Scientist: The target is the CRISPR system Cms protein Csm2 from Cyanophyceae.

Target sequence: MLGNIRSLKTPKSLRGYSIRNLVTHTKALGYYLAEQNVKTNQVRKFLDAINRVKAELRQEDSISLDKLEVELQVLKPKLAYAVGRSDKRERPALDSFSQVISAAIDSITRVDLIKTEEDKERFREDFYHLVYLIESVIAYHKAAGGRNQ

Starting minibinder: MSDFRELLEKLLKKFLRKYDRNDDDWDDEDFDDFFKYLYKYFKKLFKKYERKKGRHGSGSSSSSREFREYFLLFLDLFEKYIRRFFRRRDRA

The predicted pose of the binder on its target:
Amino acid sequence: MLGNIRSLKTPKSLRGYSIRNLVTHTKALGYYLAEQNVKTNQVRKFLDAINRVKAELRQEDSISLDKLEVELQVLKPKLAYAVGRSDKRERPALDSFSQVISAAIDSITRVDLIKTEEDKERFREDFYHLVYLIESVIAYHKAAGGRNQ
Amino acid sequence: MSDFRELLEKLLKKFLRKYDRNDDDWDDEDFDDFFKYLYKYFKKLFKKYERKKGRHGSGSSSSSREFREYFLLFLDLFEKYIRRFFRRRDRA
């Protein structure tokens, strides 16, 4: 999954990631997090962070998308910090998740400047793919029953 | 990579070392306070850089675009140095 995201090139971005592969890979990552005894509250921090940006996107038709790109990039060090604060046992699995998110953020924010309405729509598509990625991993983590152990 | 990148790296090393010596447990609120503090220093550093450039390039309209580019670089370095910091603590 991480290698697939990192292999995305200009003009490709996160929206070029196969939907079938995205589902398969998010399921695998979600089950891995559950198998590694990652707790629901640990993955919820990642969901809460993306939900704040998602709420701003709903209002962003009147606000600069440059601000949203910066807020996405701020998530990278914040998630790395959350991983570093986790217990040693869960940290490698959480780190894998945070690195996937960081790579996905880079794939949608390292493309050309957003200037046209087409650029803005492509950014919106990429952002919704990012939201789907995070929500799917968390949903599969919950479905895998990590809290039953 | 420019002289400004090197200044950002020095800034990050100094601040992460300061918090390591304090042995504080960081939570989400501590990260937000730490980030606000670093952001204030980043702005000061960029203003000094902008003043040097403004002496020669007065009238340039690219200042806000350049701020964004260097701020994104700062965030990338910040993530890198956070991961490095916690990896070192794991070995201790």

All structures and binding effects here are computed, not measured.

What does E79→D/F86→S do? Binder E79 pairs with target K76, touches P77 and hydrogen-bonds to S102; binder F86 covers target Y81, G84 and R85.

Colleague: It is expected to reduce affinity, so the start remains the running best. Binder D79 only grazes target A80, and S86 keeps just target G84. Both side chains may be too short.

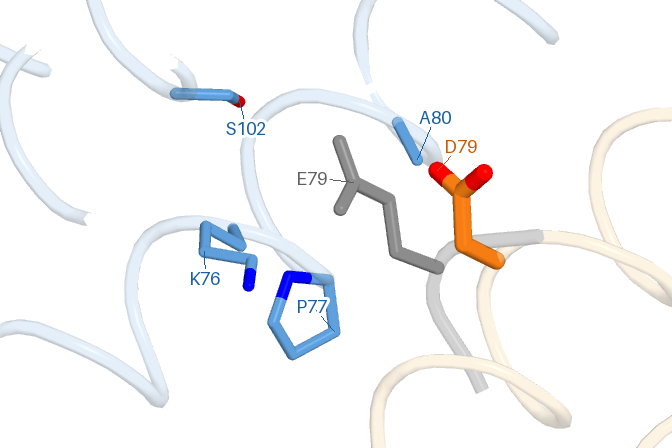
E79→D near target K76 and S102, with the old side chain gray, the new orange and target residues blue. Here and below, any dashes link polar atoms that lie close in one sampled model; the description keeps to bonds found in a majority of the models.

Scientist: And R83→H/F86→L? Besides replacing that phenylalanine, it removes an arginine contacting target A80, D95 and S98.

Colleague: That is a far poorer predicted binder. The histidine finds no lasting partner, and the leucine misses target R85. Losing the salt bridge to target D95 may contribute, but neither change is isolated.

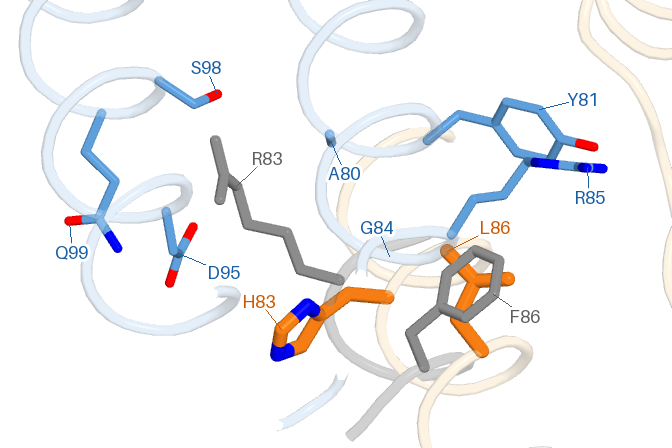
R83→H/F86→L beside target Y81, R85, D95 and S98.

Scientist: What about D27→E/I82→V/D90→N? The old residues meet, respectively, target Y81 through a backbone bond, the P77/A80/Y81 patch, and R91.

Colleague: It is predicted to be harmless, without displacing the start. The glutamate brushes target R85, valine keeps A80 and Y81, and asparagine hydrogen-bonds to R91, perhaps substituting for the salt bridge.

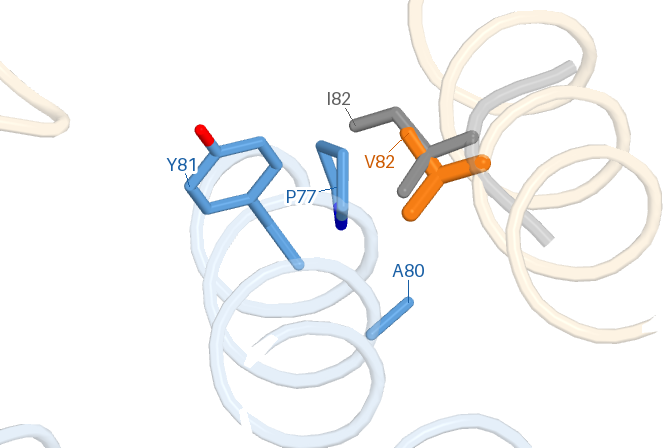
I82→V against target P77, A80 and Y81.

Scientist: Binder L75 rests on target Q73 and V74. How does L75→H/E79→D/F86→R fare?

Colleague: It is predicted to be very damaging, and the binder cannot be reliably placed. An arginine near target R85 might be repelled, though no contacts confirm that.

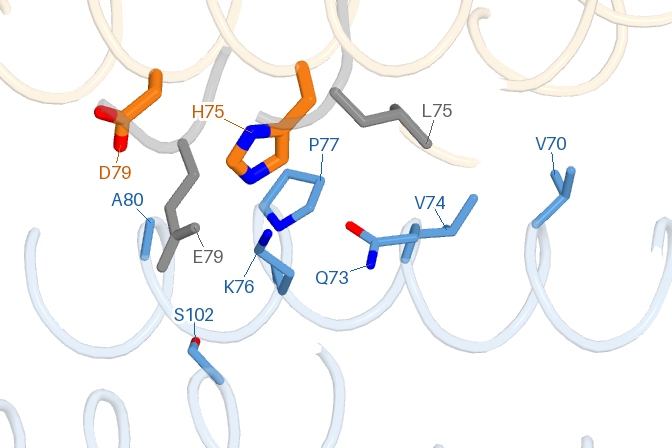
L75→H/E79→D with target Q73, V74 and K76.

Scientist: Take D25→N/F86→H/D90→F. Binder D25 and F86 both reach target R85, the former only lightly, while binder D90 pairs with target R91.

Colleague: Expected affinity holds steady, and the start stays. The asparagine makes a backbone bond to target R85, histidine keeps G84, and the new phenylalanine meets P92. These gains may offset the losses.

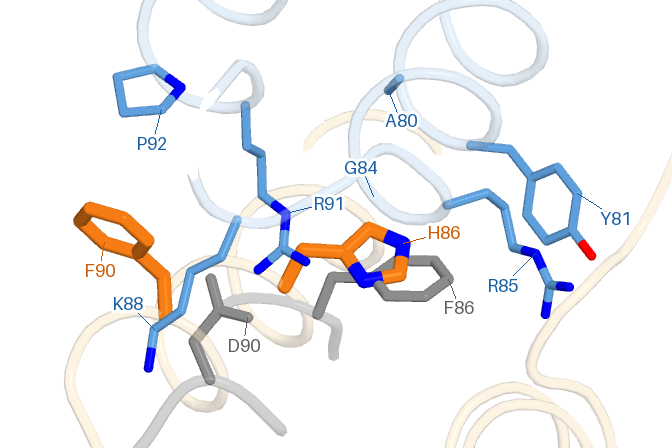
F86→H/D90→F near target G84, R91 and P92.

Scientist: And D24→A/D76→E/F78→Y? In order, the originals brush target R85, pair with K76 near the like-charged D106, and lean on P77.

Colleague: The set is predicted to be harmful. The tyrosine adds a bond to target P77's backbone, but the other new residues make no stable contact. Target K76 loses its salt bridges to binder positions 76 and 79, a plausible cause.

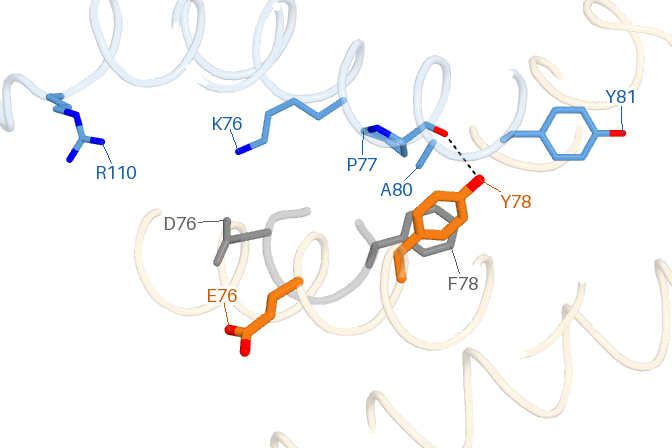
D76→E/F78→Y beside target K76 and P77.

Scientist: What of D23→I/W26→E/R83→Y? Binder D23 has no regular partner, W26 lies against target Y81 and R85, and binder R83 bridges to target D95.

Colleague: It is predicted to be tolerated, though it isn't carried forward. The isoleucine and glutamate only skim the target, while the tyrosine settles on target A80 and V83. Nonpolar contact may compensate for the lost charge pair.

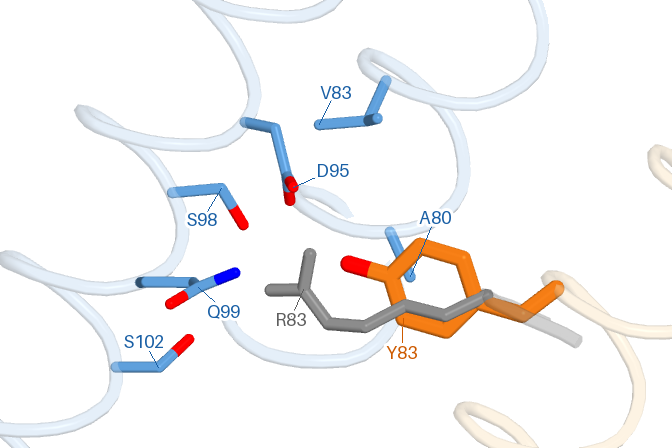
R83→Y among target A80, V83 and D95.

Scientist: How about L75→F/D76→E/E79→D, altering the leucine on target Q73 and V74 and the acids holding target K76?

Colleague: This makes a poorer predicted binder. The phenylalanine adds target P77, but neither new acid pairs with K76. Since charge is conserved, side-chain length probably matters.

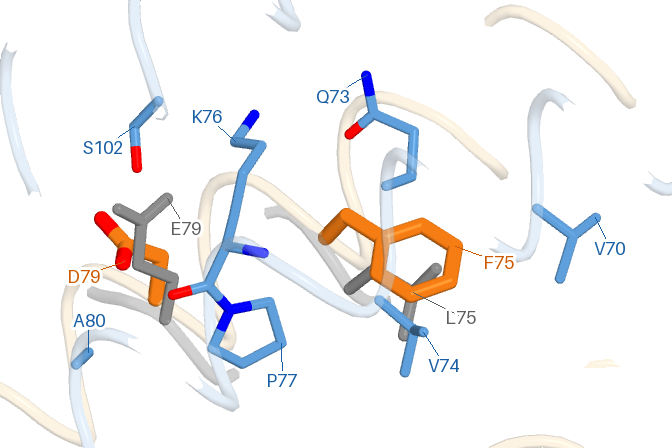
L75→F/E79→D near target Q73, K76 and P77.

Scientist: D32→N/D76→S/E79→D changes those acids too, plus one paired with target K78. What follows?

Colleague: Affinity is expected to fall. The binder shifts, with N32 and D79 making only glancing contact and S76 nothing lasting. The missing salt bridges to the target's lysines are a likely reason.

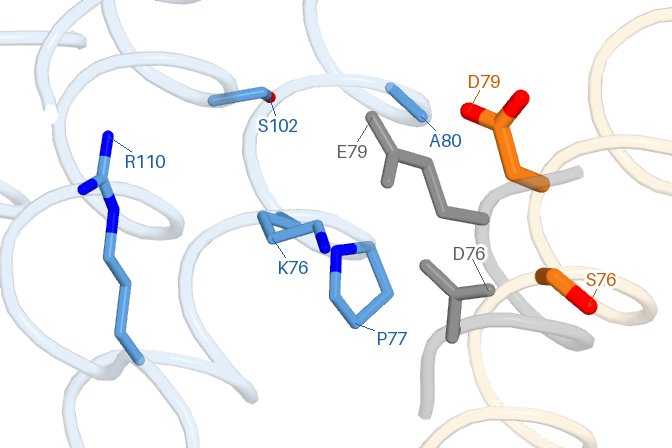
D76→S/E79→D with target K76, S102 and R110.

Scientist: And R65→E/I82→E? Binder R65 has no stable contact, while I82 sits on target P77, A80 and Y81.

Colleague: The pair is predicted to be severely harmful, and no dependable binding arrangement emerges. Burying a charge on that nonpolar patch is probably costly, though the other change could contribute.

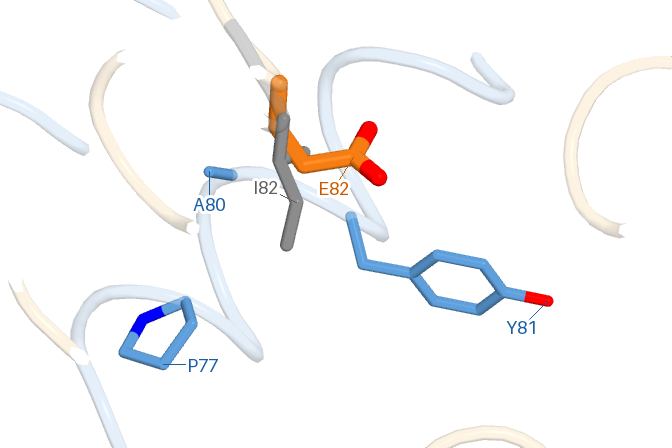
I82→E with target P77, A80 and Y81.

Scientist: What does L72→I/L75→N do? Both leucines touch target Q73, and the second also meets V74.

Colleague: It is expected to enhance affinity and becomes the running best. Both replacements keep target Q73, and the asparagine trades V74 for P77. Binder R68 gains bonds to the backbone of target T109 and V111, which may outweigh the salt bridges lost by binder D32 and E79.

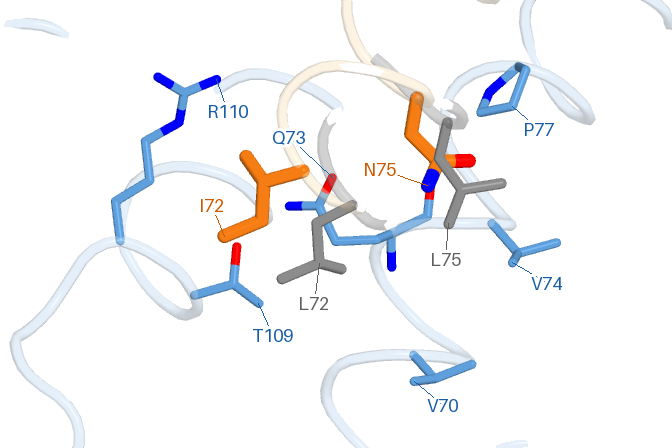
L72→I/L75→N beside target Q73, V74 and P77.

Scientist: On that background, consider K53→Q/I82→L/A92→W. Only the isoleucine engages the target, at P77, A80 and Y81.

Colleague: This is predicted to be advantageous, and all three changes join the running best. Leucine covers the same patch, the other two stay off the target, and binder Y19 gains a hydrogen bond to target R85. Leucine may fit better, but its effect isn't isolated.

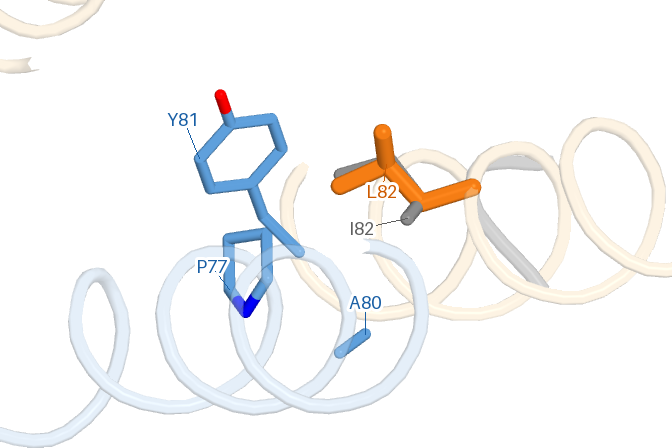
I82→L against target P77, A80 and Y81.

Scientist: And N22→R/D23→V? Binder N22 lacks a partner, and D23 grazes target R85.

Colleague: It is predicted to be damaging and is dropped. The arginine stays unengaged, while valine contacts target Y81. Binder Y19 loses its bond to target R85, Y39 leaves target V74, and binder D76 stops pairing with target R110, possibly outweighing the gains.

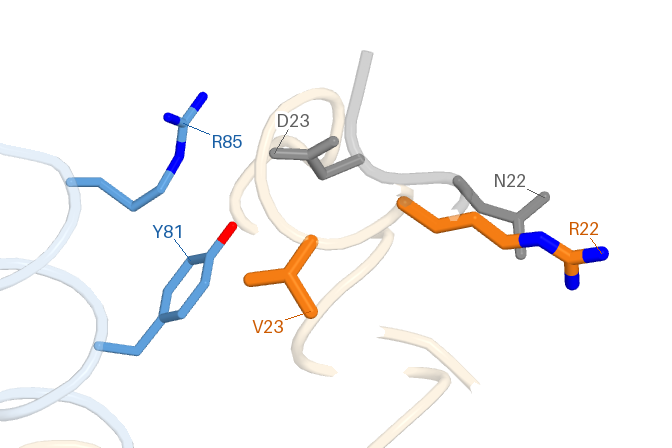
N22→R/D23→V near target Y81 and R85.

Scientist: What about D23→V/S58→P/F67→Y? Of these binder positions, only 23 reaches the target, lightly.

Colleague: Predicted affinity is about the same, so the running best stands. Valine brushes target R85, and the others remain out of contact. The valine thus seems acceptable in this company.

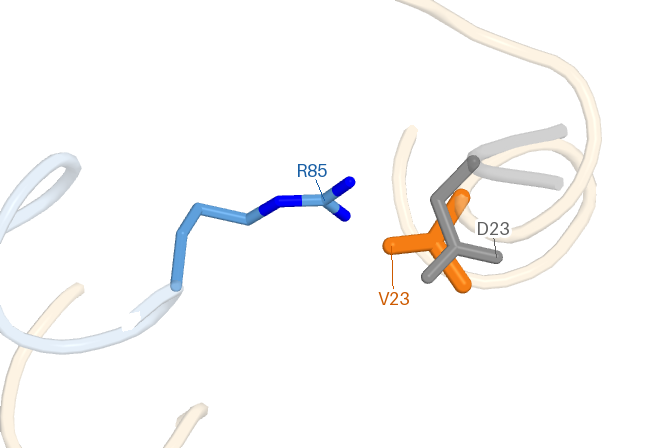
D23→V beside target R85.

Scientist: How does N22→R/R68→A fare? Binder R68 pairs with target E69 and bonds to the backbone of T109 and V111.

Colleague: It is expected to reduce affinity sharply. Neither new residue holds the target. Losing binder R68's network probably matters most, although N22→R appears in both poorer variants in which binder Y19 releases target R85.

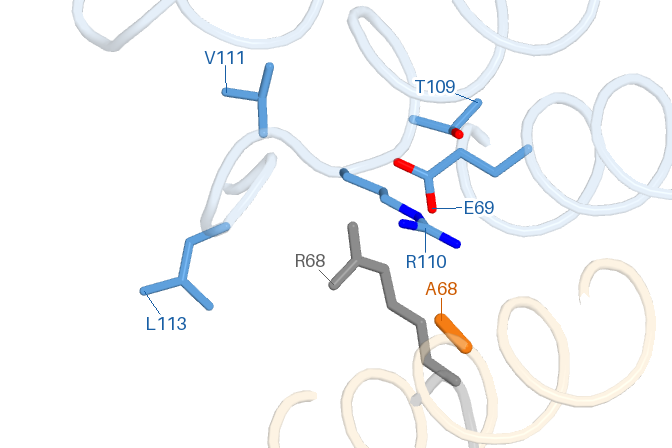
R68→A with target E69, T109 and V111.

Scientist: Consider F31→E/F34→Y/S64→K. Binder F31 leans on target Y81; the others have no lasting contact.

Colleague: It is predicted to be harmless, leaving the running best in place. The glutamate keeps target Y81, hydrogen-bonds to it and pairs with R85, plausibly making up for the lost ring. The other two stay unengaged.

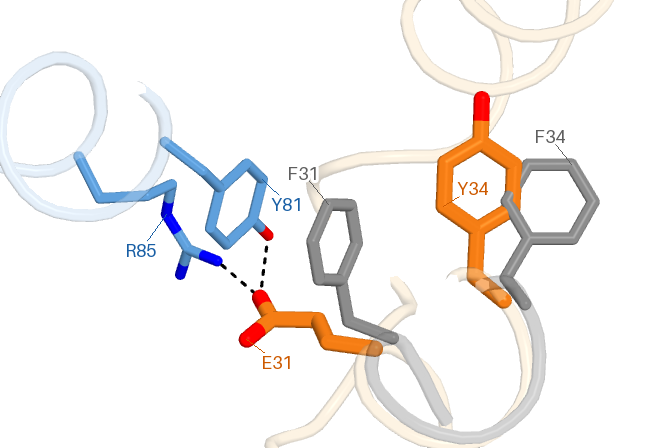
F31→E/F34→Y near target Y81 and R85.

Scientist: And Y19→N/F86→Y? Both old rings contact target Y81 and R85, and the phenylalanine also covers G84.

Colleague: The result is a poorer predicted binder. The asparagine loses contact, and the new tyrosine retains only target G84. A weaker hold around target Y81 and R85 likely explains it.

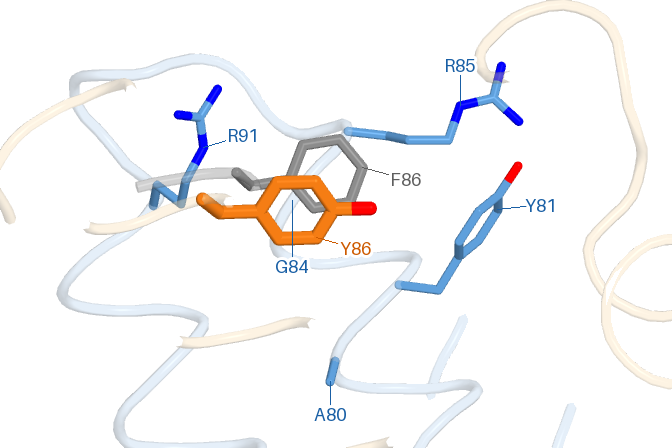
F86→Y beside target Y81, G84 and R85.

Scientist: Which design is best overall?

Colleague: The one carrying K53→Q/L72→I/L75→N/I82→L/A92→W, a far better predicted binder than the start.

Final sequence: MSDFRELLEKLLKKFLRKYDRNDDDWDDEDFDDFFKYLYKYFKKLFKKYERKQGRHGSGSSSSSREFREYFILFNDLFEKYLRRFFRRRDRW

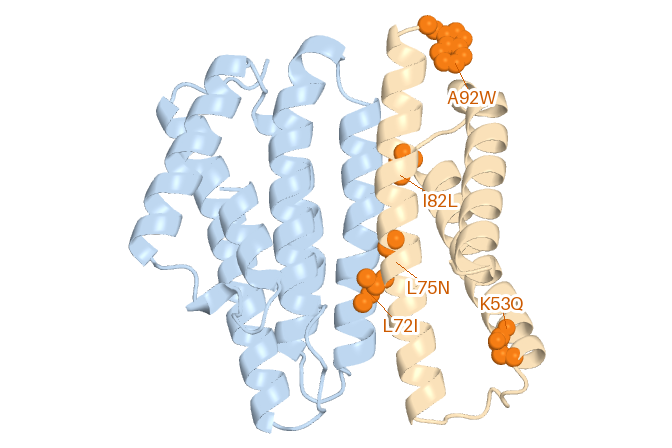
The final complex, target pale blue and binder pale orange, with side chains that differ from the start as orange spheres.

Scientist: What does this target want from a binder?

Colleague: The predictions favor an interface carried mainly by the binder's third helix. That means arginine at 68 for target E69 and the nearby backbone, aspartate at 76 and glutamate at 79 facing target K76, and an aliphatic residue at 82 on target P77, A80 and Y81. Binder I72 and N75 are favored as a pair, while binder Y19 and F86 supply rings around target Y81 and R85.

In the combinations tried, the binder tolerates glutamate at 31, tyrosine at 83, histidine at 86, and asparagine or phenylalanine at 90. The predictions argue against removing the arginine at 68, charging 82, or resizing the acids at 76 and 79, though each lesson is inferred from changes made together.